# Tuning a helical minibinder against an EH domain-containing protein

Target, an EH domain-containing protein from Bilateria: MEGLTLSEAEQRYYCDLFSYCDIESTKKVAPNGRVLELFRAAQLPSEVVLQIMELCGATRLGYFGRSQFYIALKLVAVAQSGLPLRVESLNTGKSRN

Starting minibinder, 63 residues: PSKITRLSLINNKRIMFAIMIKKIIDEAGDGDPELKRRARKRKKEFNEKLNEKKKAVLEAPDQ

Computed backbone of the complex, before any changes:
């Protein structure tokens, strides 16, 4: 989905976090200790984290690609906002159609 | 900036600070347990401040 828009600050932040988790520089981040530490730092319950992984596509793929990783991080903010945990919520500040 | 964008930036600070604290604790190893305790306290205090900012973003301002 090409509708995901990141600010310059988000772009830098998300790139840094992806590089931190992508230990072997494969551009495919396993759902392992570093990724789990990130989600724990976001203070989300495991149930929410599993939902985010499913929604971004990481559960189906078995890993986070860059796109899945960025979607997941944005969904963390959605969950904390009280908005429905759905991909459509990523566009709340952006109106089209 | 949108509410989602503001929350995303707060989460960025929370996560980056947590990574920094973990690096400090890992580098200290077993040699400085008081450093570890202070680092964990700083993380807790930082997270509390961020939680207040998150609350403000989620609620309509009182003003």

The site on the target is mostly helical. L17, L38 and L73 form a hydrophobic patch, with A41 and A42 nearby. One flank carries E10, Y13 and Y14, and another runs through V76, A77, Q80 and S81.

All structures and binding effects here are computed, and none has been checked by experiment. Each mutant is built on and compared with the best design so far, the incumbent. Swaps always refer to binder residues.

## Helix 1 and the hydrophobic patch

The first mutant is I4S+I19W, and predicted affinity falls. Both swaps are in helix 1, where one isoleucine becomes small and polar and the other becomes a bulky aromatic. Neither this mutant nor the starting design can be placed reliably on the target, so contacts offer no explanation. The starting design stays.

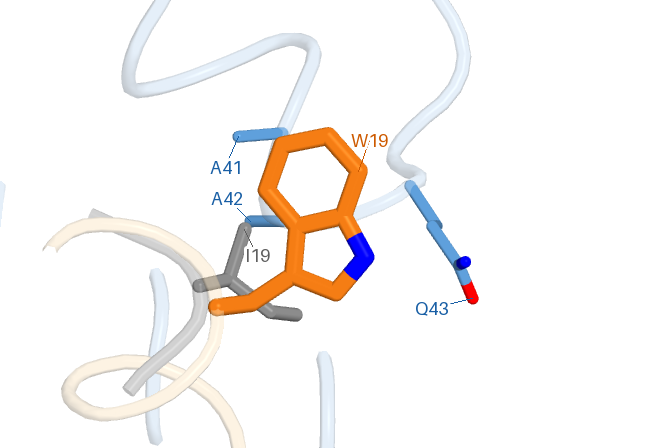
I19W near target A41, A42 and Q43, with the old binder laid onto the new pose, the old side chain gray, the new one orange and target residues blue. In every panel, a dashed line is a polar contact in that particular model; the text counts only contacts that most of the models share.

With I15M+K54Q, predicted affinity rises sharply, and this becomes the incumbent. The binder now has a well-defined pose, with its M15 resting against target L17, L38 and L73, while Q54 on helix 2 only grazes target Q80. Methionine is long, flexible and unbranched, which suits a space between leucines. That makes it the likelier cause, although the swaps are not tested separately.

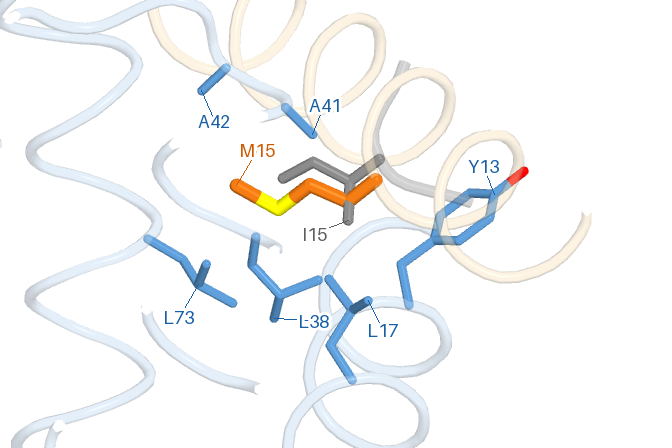
I15M among target Y13, L17, L38, A41, A42 and L73.

## The tyrosine flank and the Q80 flank

N12A+D62N is computed to be strongly favorable, and both swaps carry forward. Binder N12 lies against target Y13 and Y14, whereas A12 touches only Y13. Binder L7 gains contact with target Q80 and binder K13 with target Y13, while binder I4 leaves target K74. Alanine is small and favors helices, so it may let helix 1 settle more snugly. Position 62 is in a loop and has no lasting contact in either form.

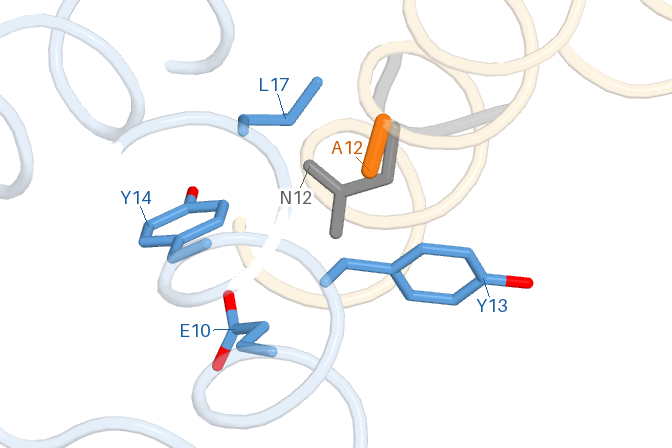
N12A beside target E10, Y13, Y14 and L17.

For L7E+L58W, the modelled interaction gets much weaker. In the incumbent, binder L7 covers target A77, Q80 and S81, and binder L58 skims Q80 and S81. The mutant has no dependable pose. A charge at 7 could be costly to bury against this uncharged surface, or tryptophan at 58 could crowd it. Neither swap is kept.

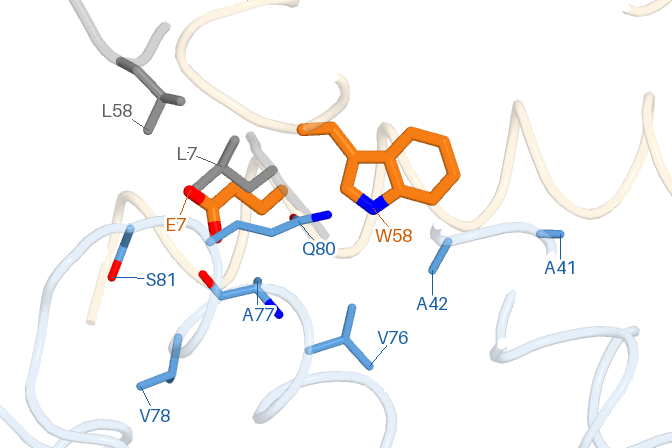
L7E+L58W laid onto the earlier design's pose, near target residues including V76, A77, Q80 and S81.

T5Y+Q54T lowers predicted affinity and is dropped. Binder T5 touches target E10, and tyrosine keeps that contact while reaching target S7. Threonine at 54 loses the faint contact with target Q80. Binder R14 also picks up target A41, and binder M15 picks up target F39. These contacts do not clearly explain the decline, but they show that touching more of the target need not improve the prediction.

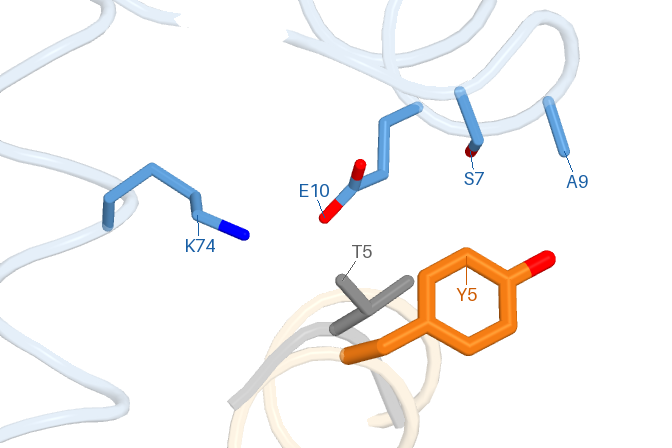
T5Y with target S7, A9, E10 and K74.

## The middle of helix 1

Next comes M15I+N47H, whose predicted affinity is far lower. Isoleucine at 15 still meets target L17 and L38 but trades L73 for A41, and binder I19 loses target L38. On helix 2, histidine gives up a marginal contact with target Q43. Isoleucine is shorter than methionine and branches next to the backbone, so it plausibly sits less deeply in the patch. The incumbent stays.

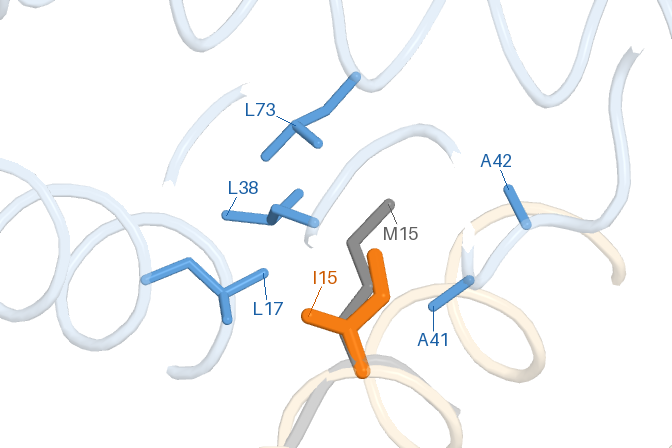
M15I against target L17, L38, A41, A42 and L73.

A12W+M16L is computed to be strongly unfavorable and is discarded. Where alanine touches only target Y13, tryptophan spreads over E10, Y13, Y14, L17, Y70, L73 and K74. Meanwhile, binder S8 loses its hydrogen bonds to target E10 and Y14. Leucine at 16 keeps methionine's partners, target Y13, D16 and L17. Suspicion therefore falls on the large ring, which may wedge the helix away from its polar contacts.

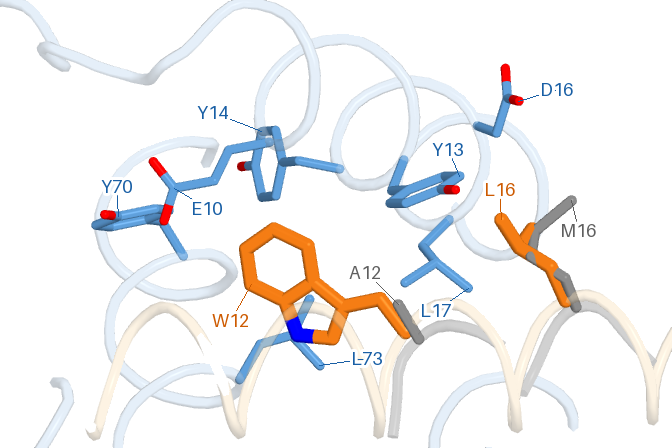
A12W+M16L with target E10, Y13, Y14, D16, L17, Y70 and L73.

With K13R+M15L, the modelled interaction gets weaker, so the incumbent holds. Arginine at 13 lies against target Y13 just as lysine does. Leucine at 15 keeps target L17 and L38 and adds A41 and A42, but it misses L73. Since isoleucine also misses L73, reach and shape seem to matter here beyond hydrophobicity.

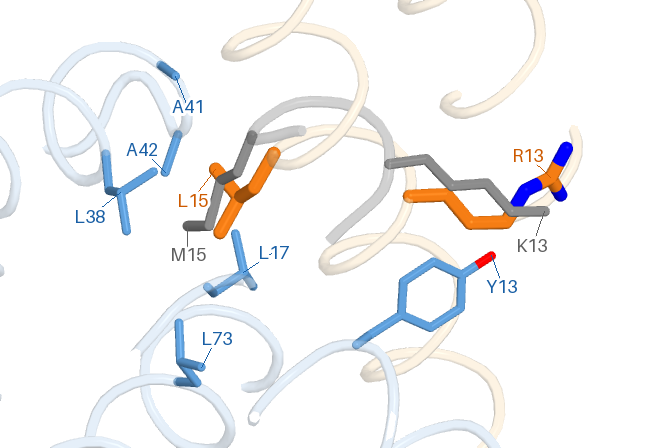
K13R+M15L with target Y13, L17, L38, A41, A42 and L73.

## Around target Q80 and E10

Q54S+L58P sends predicted affinity steeply down and is not kept. Light contacts from helix 2 to target Q80 and S81 disappear, and binder I4 loses target A77. Those losses look modest for such a drop. Proline lacks the backbone NH that a helical hydrogen bond needs, so distortion of helix 2 is a reasonable guess.

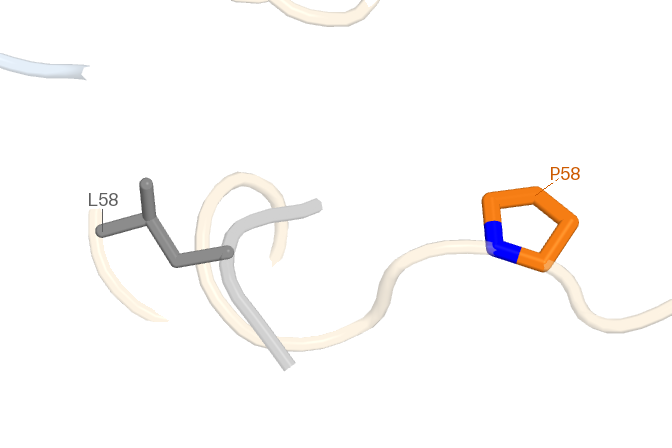
L58P, with the old binder laid onto the new pose and no target residue near enough to draw.

For T5R+N11Q, predicted affinity is lower, and the incumbent is unchanged. Arginine at 5 keeps the contact with target E10, adds a salt bridge to it and reaches target S7, but it also brings positive charge close to target K74. At 11, asparagine's hydrogen bond to target Q80 gives way to glutamine lying against V76 and Q80, and binder L7 loses Q80. Either repulsion or the disturbed Q80 contacts could outweigh the salt bridge.

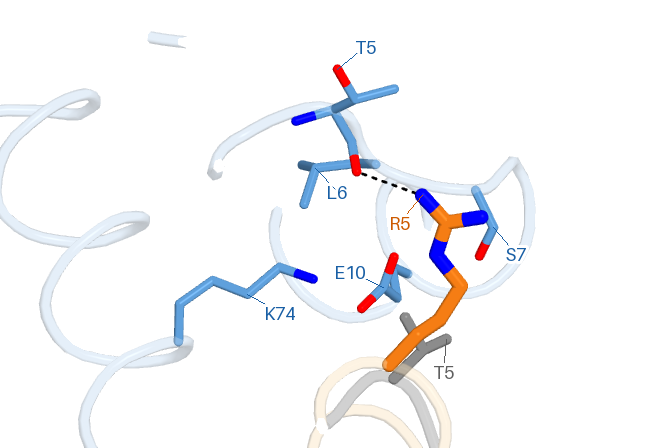
Binder T5R near target T5, L6, S7, E10 and K74.

N11Q+M16I is computed to be unfavorable and is set aside. This time binder Q11 keeps the hydrogen bond to target Q80 while touching V76, yet binder L7 again loses Q80. The longer amide may disturb its neighbor's packing. At 16, isoleucine retains only target L17, giving up Y13 and D16, so either swap could be responsible.

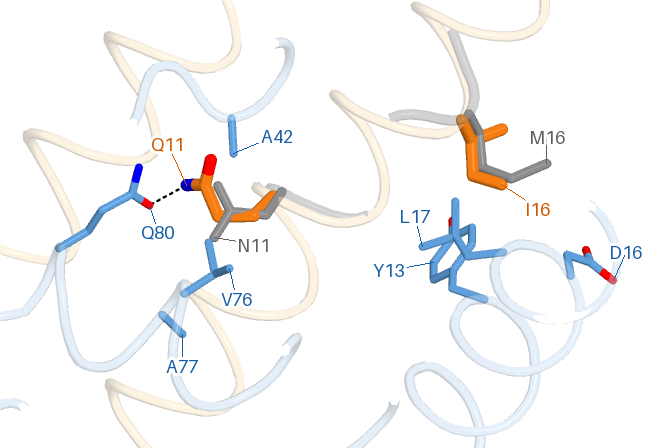
N11Q+M16I with target residues including Y13, D16, L17, V76 and Q80.

## The periphery and the helix 1 contact face

With F17M+N51D, predicted affinity rises, making this the new incumbent. Binder position 17 has no persistent target contact before or after, and aspartate at 51 loses asparagine's slight brush with target Q43. The contacts do not explain the gain. A change in the binder's own packing or charge balance is possible.

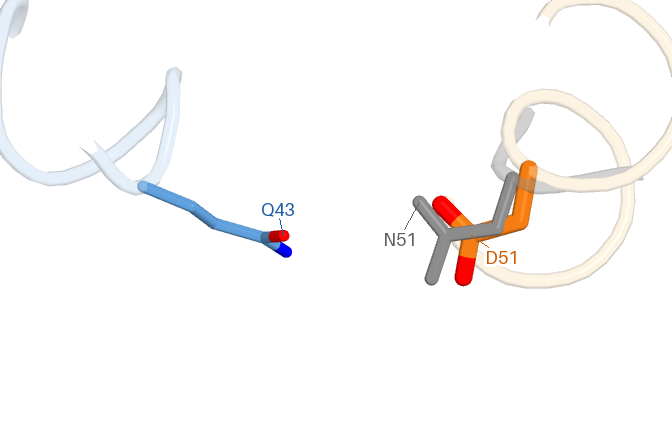
N51D near target Q43.

L9M+M15V makes the modelled interaction much weaker, and neither swap survives. Position 9 touches target A9, E10 and Y13 with either side chain. Valine at 15 keeps target L17 and L38 but falls short of L73, and binder I19 loses target L38. This echoes the isoleucine mutant and suggests that short, beta-branched side chains fit the patch poorly.

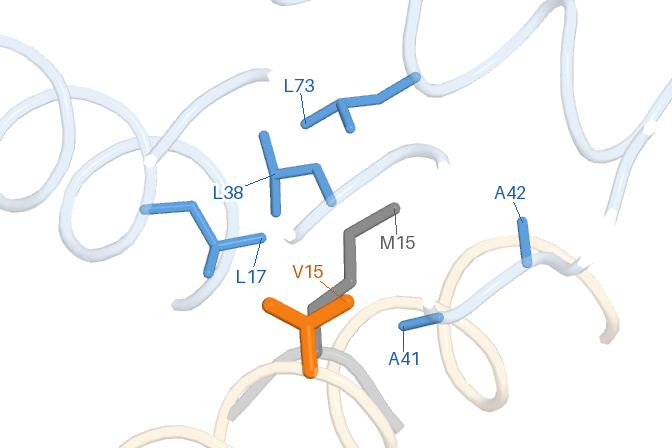
M15V against target L17, L38, A41, A42 and L73.

D26E+E27A leaves predicted affinity about where it was, so the incumbent stays. Both positions lie further along helix 1 and make no stable contact with the target in either design. That probably explains why lengthening one acid and removing the other matters so little.

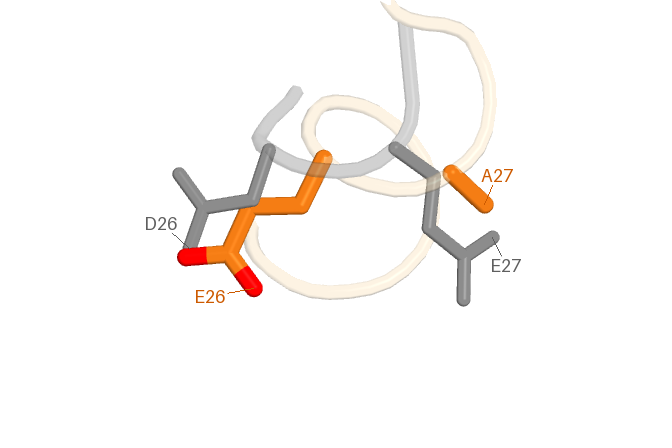
D26E+E27A, with no target residue within drawing distance.

For K13Q+K49E, the modelled interaction is essentially unchanged, and the swaps are not adopted. Glutamine at 13 rests on target Y13 as lysine does, and position 49 on helix 2 has no regular partner with either charge. The Y13 contact appears to rely on the side chain's carbon stem more than on its charge.

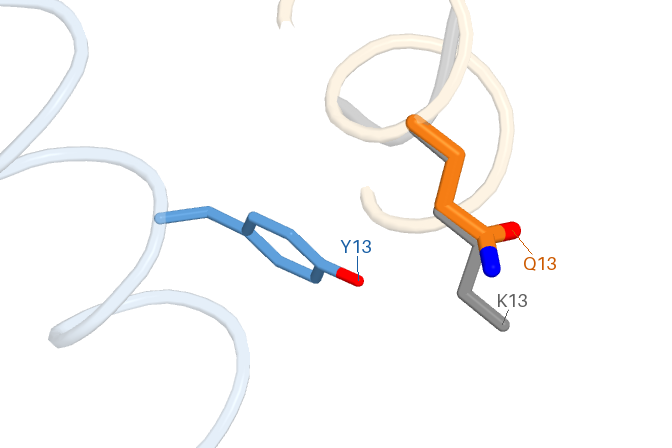
Binder K13Q beside target Y13.

With N11H+K22Q, predicted affinity falls sharply. Histidine at 11 touches target V76 but loses the hydrogen bond to Q80, and binder L7 comes away from target A77 and Q80. Glutamine at 22 drops lysine's contact with target E37, perhaps along with some electrostatic attraction. The rigid ring may fit poorly where asparagine sits, though the two swaps cannot be separated.

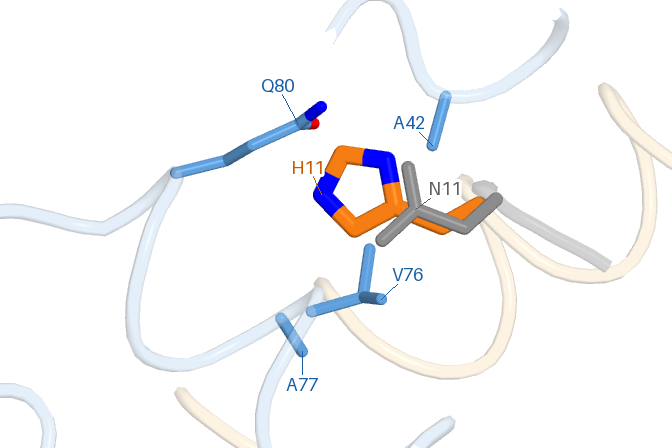
N11H with target A42, V76, A77 and Q80.

## The whole interface

The best design overall carries N12A+I15M+F17M+N51D+K54Q+D62N. Its interface is modelled with confidence, and its predicted affinity is far higher than that of the start.

Final sequence: PSKITRLSLINAKRMMMAIMIKKIIDEAGDGDPELKRRARKRKKEFNEKLDEKQKAVLEAPNQ

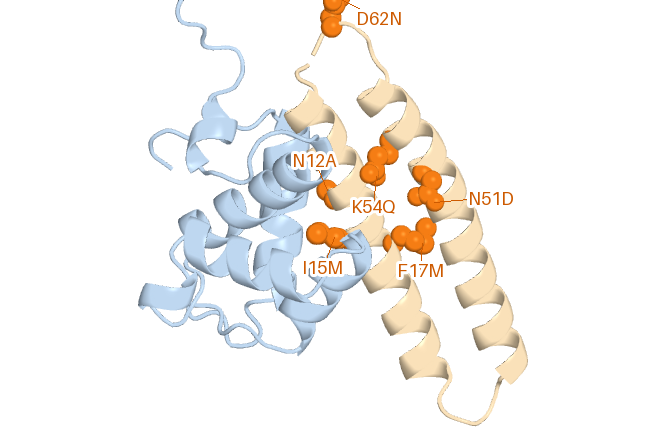
The final complex, with the target pale blue, the binder pale orange and side chains that differ from the start as orange spheres.

The predictions favor an interface carried by one face of binder helix 1, though every mutant pairs two swaps, so single-position preferences are inferences. At the center, they favor a long, unbranched methionine at 15 that reaches target L73 as well as L17 and L38. Beside it, binder M16 spans target Y13, D16 and L17, and binder I19 meets target Y20 and L38.

On the tyrosine flank, they favor a small alanine at 12 and a serine at 8 that hydrogen-bonds to target E10 and Y14. On the other flank, aliphatic binder I4 and L7 cover the area around target A77, and a short amide at 11 bonds to target Q80. Binder K22 against target E37 looks worth keeping, while position 13 tolerates glutamine.

The changes to avoid, by these predictions, are branched residues at 15, bulk at 12, larger side chains at 5 or 11, an acid at 7, and proline or tryptophan at 58.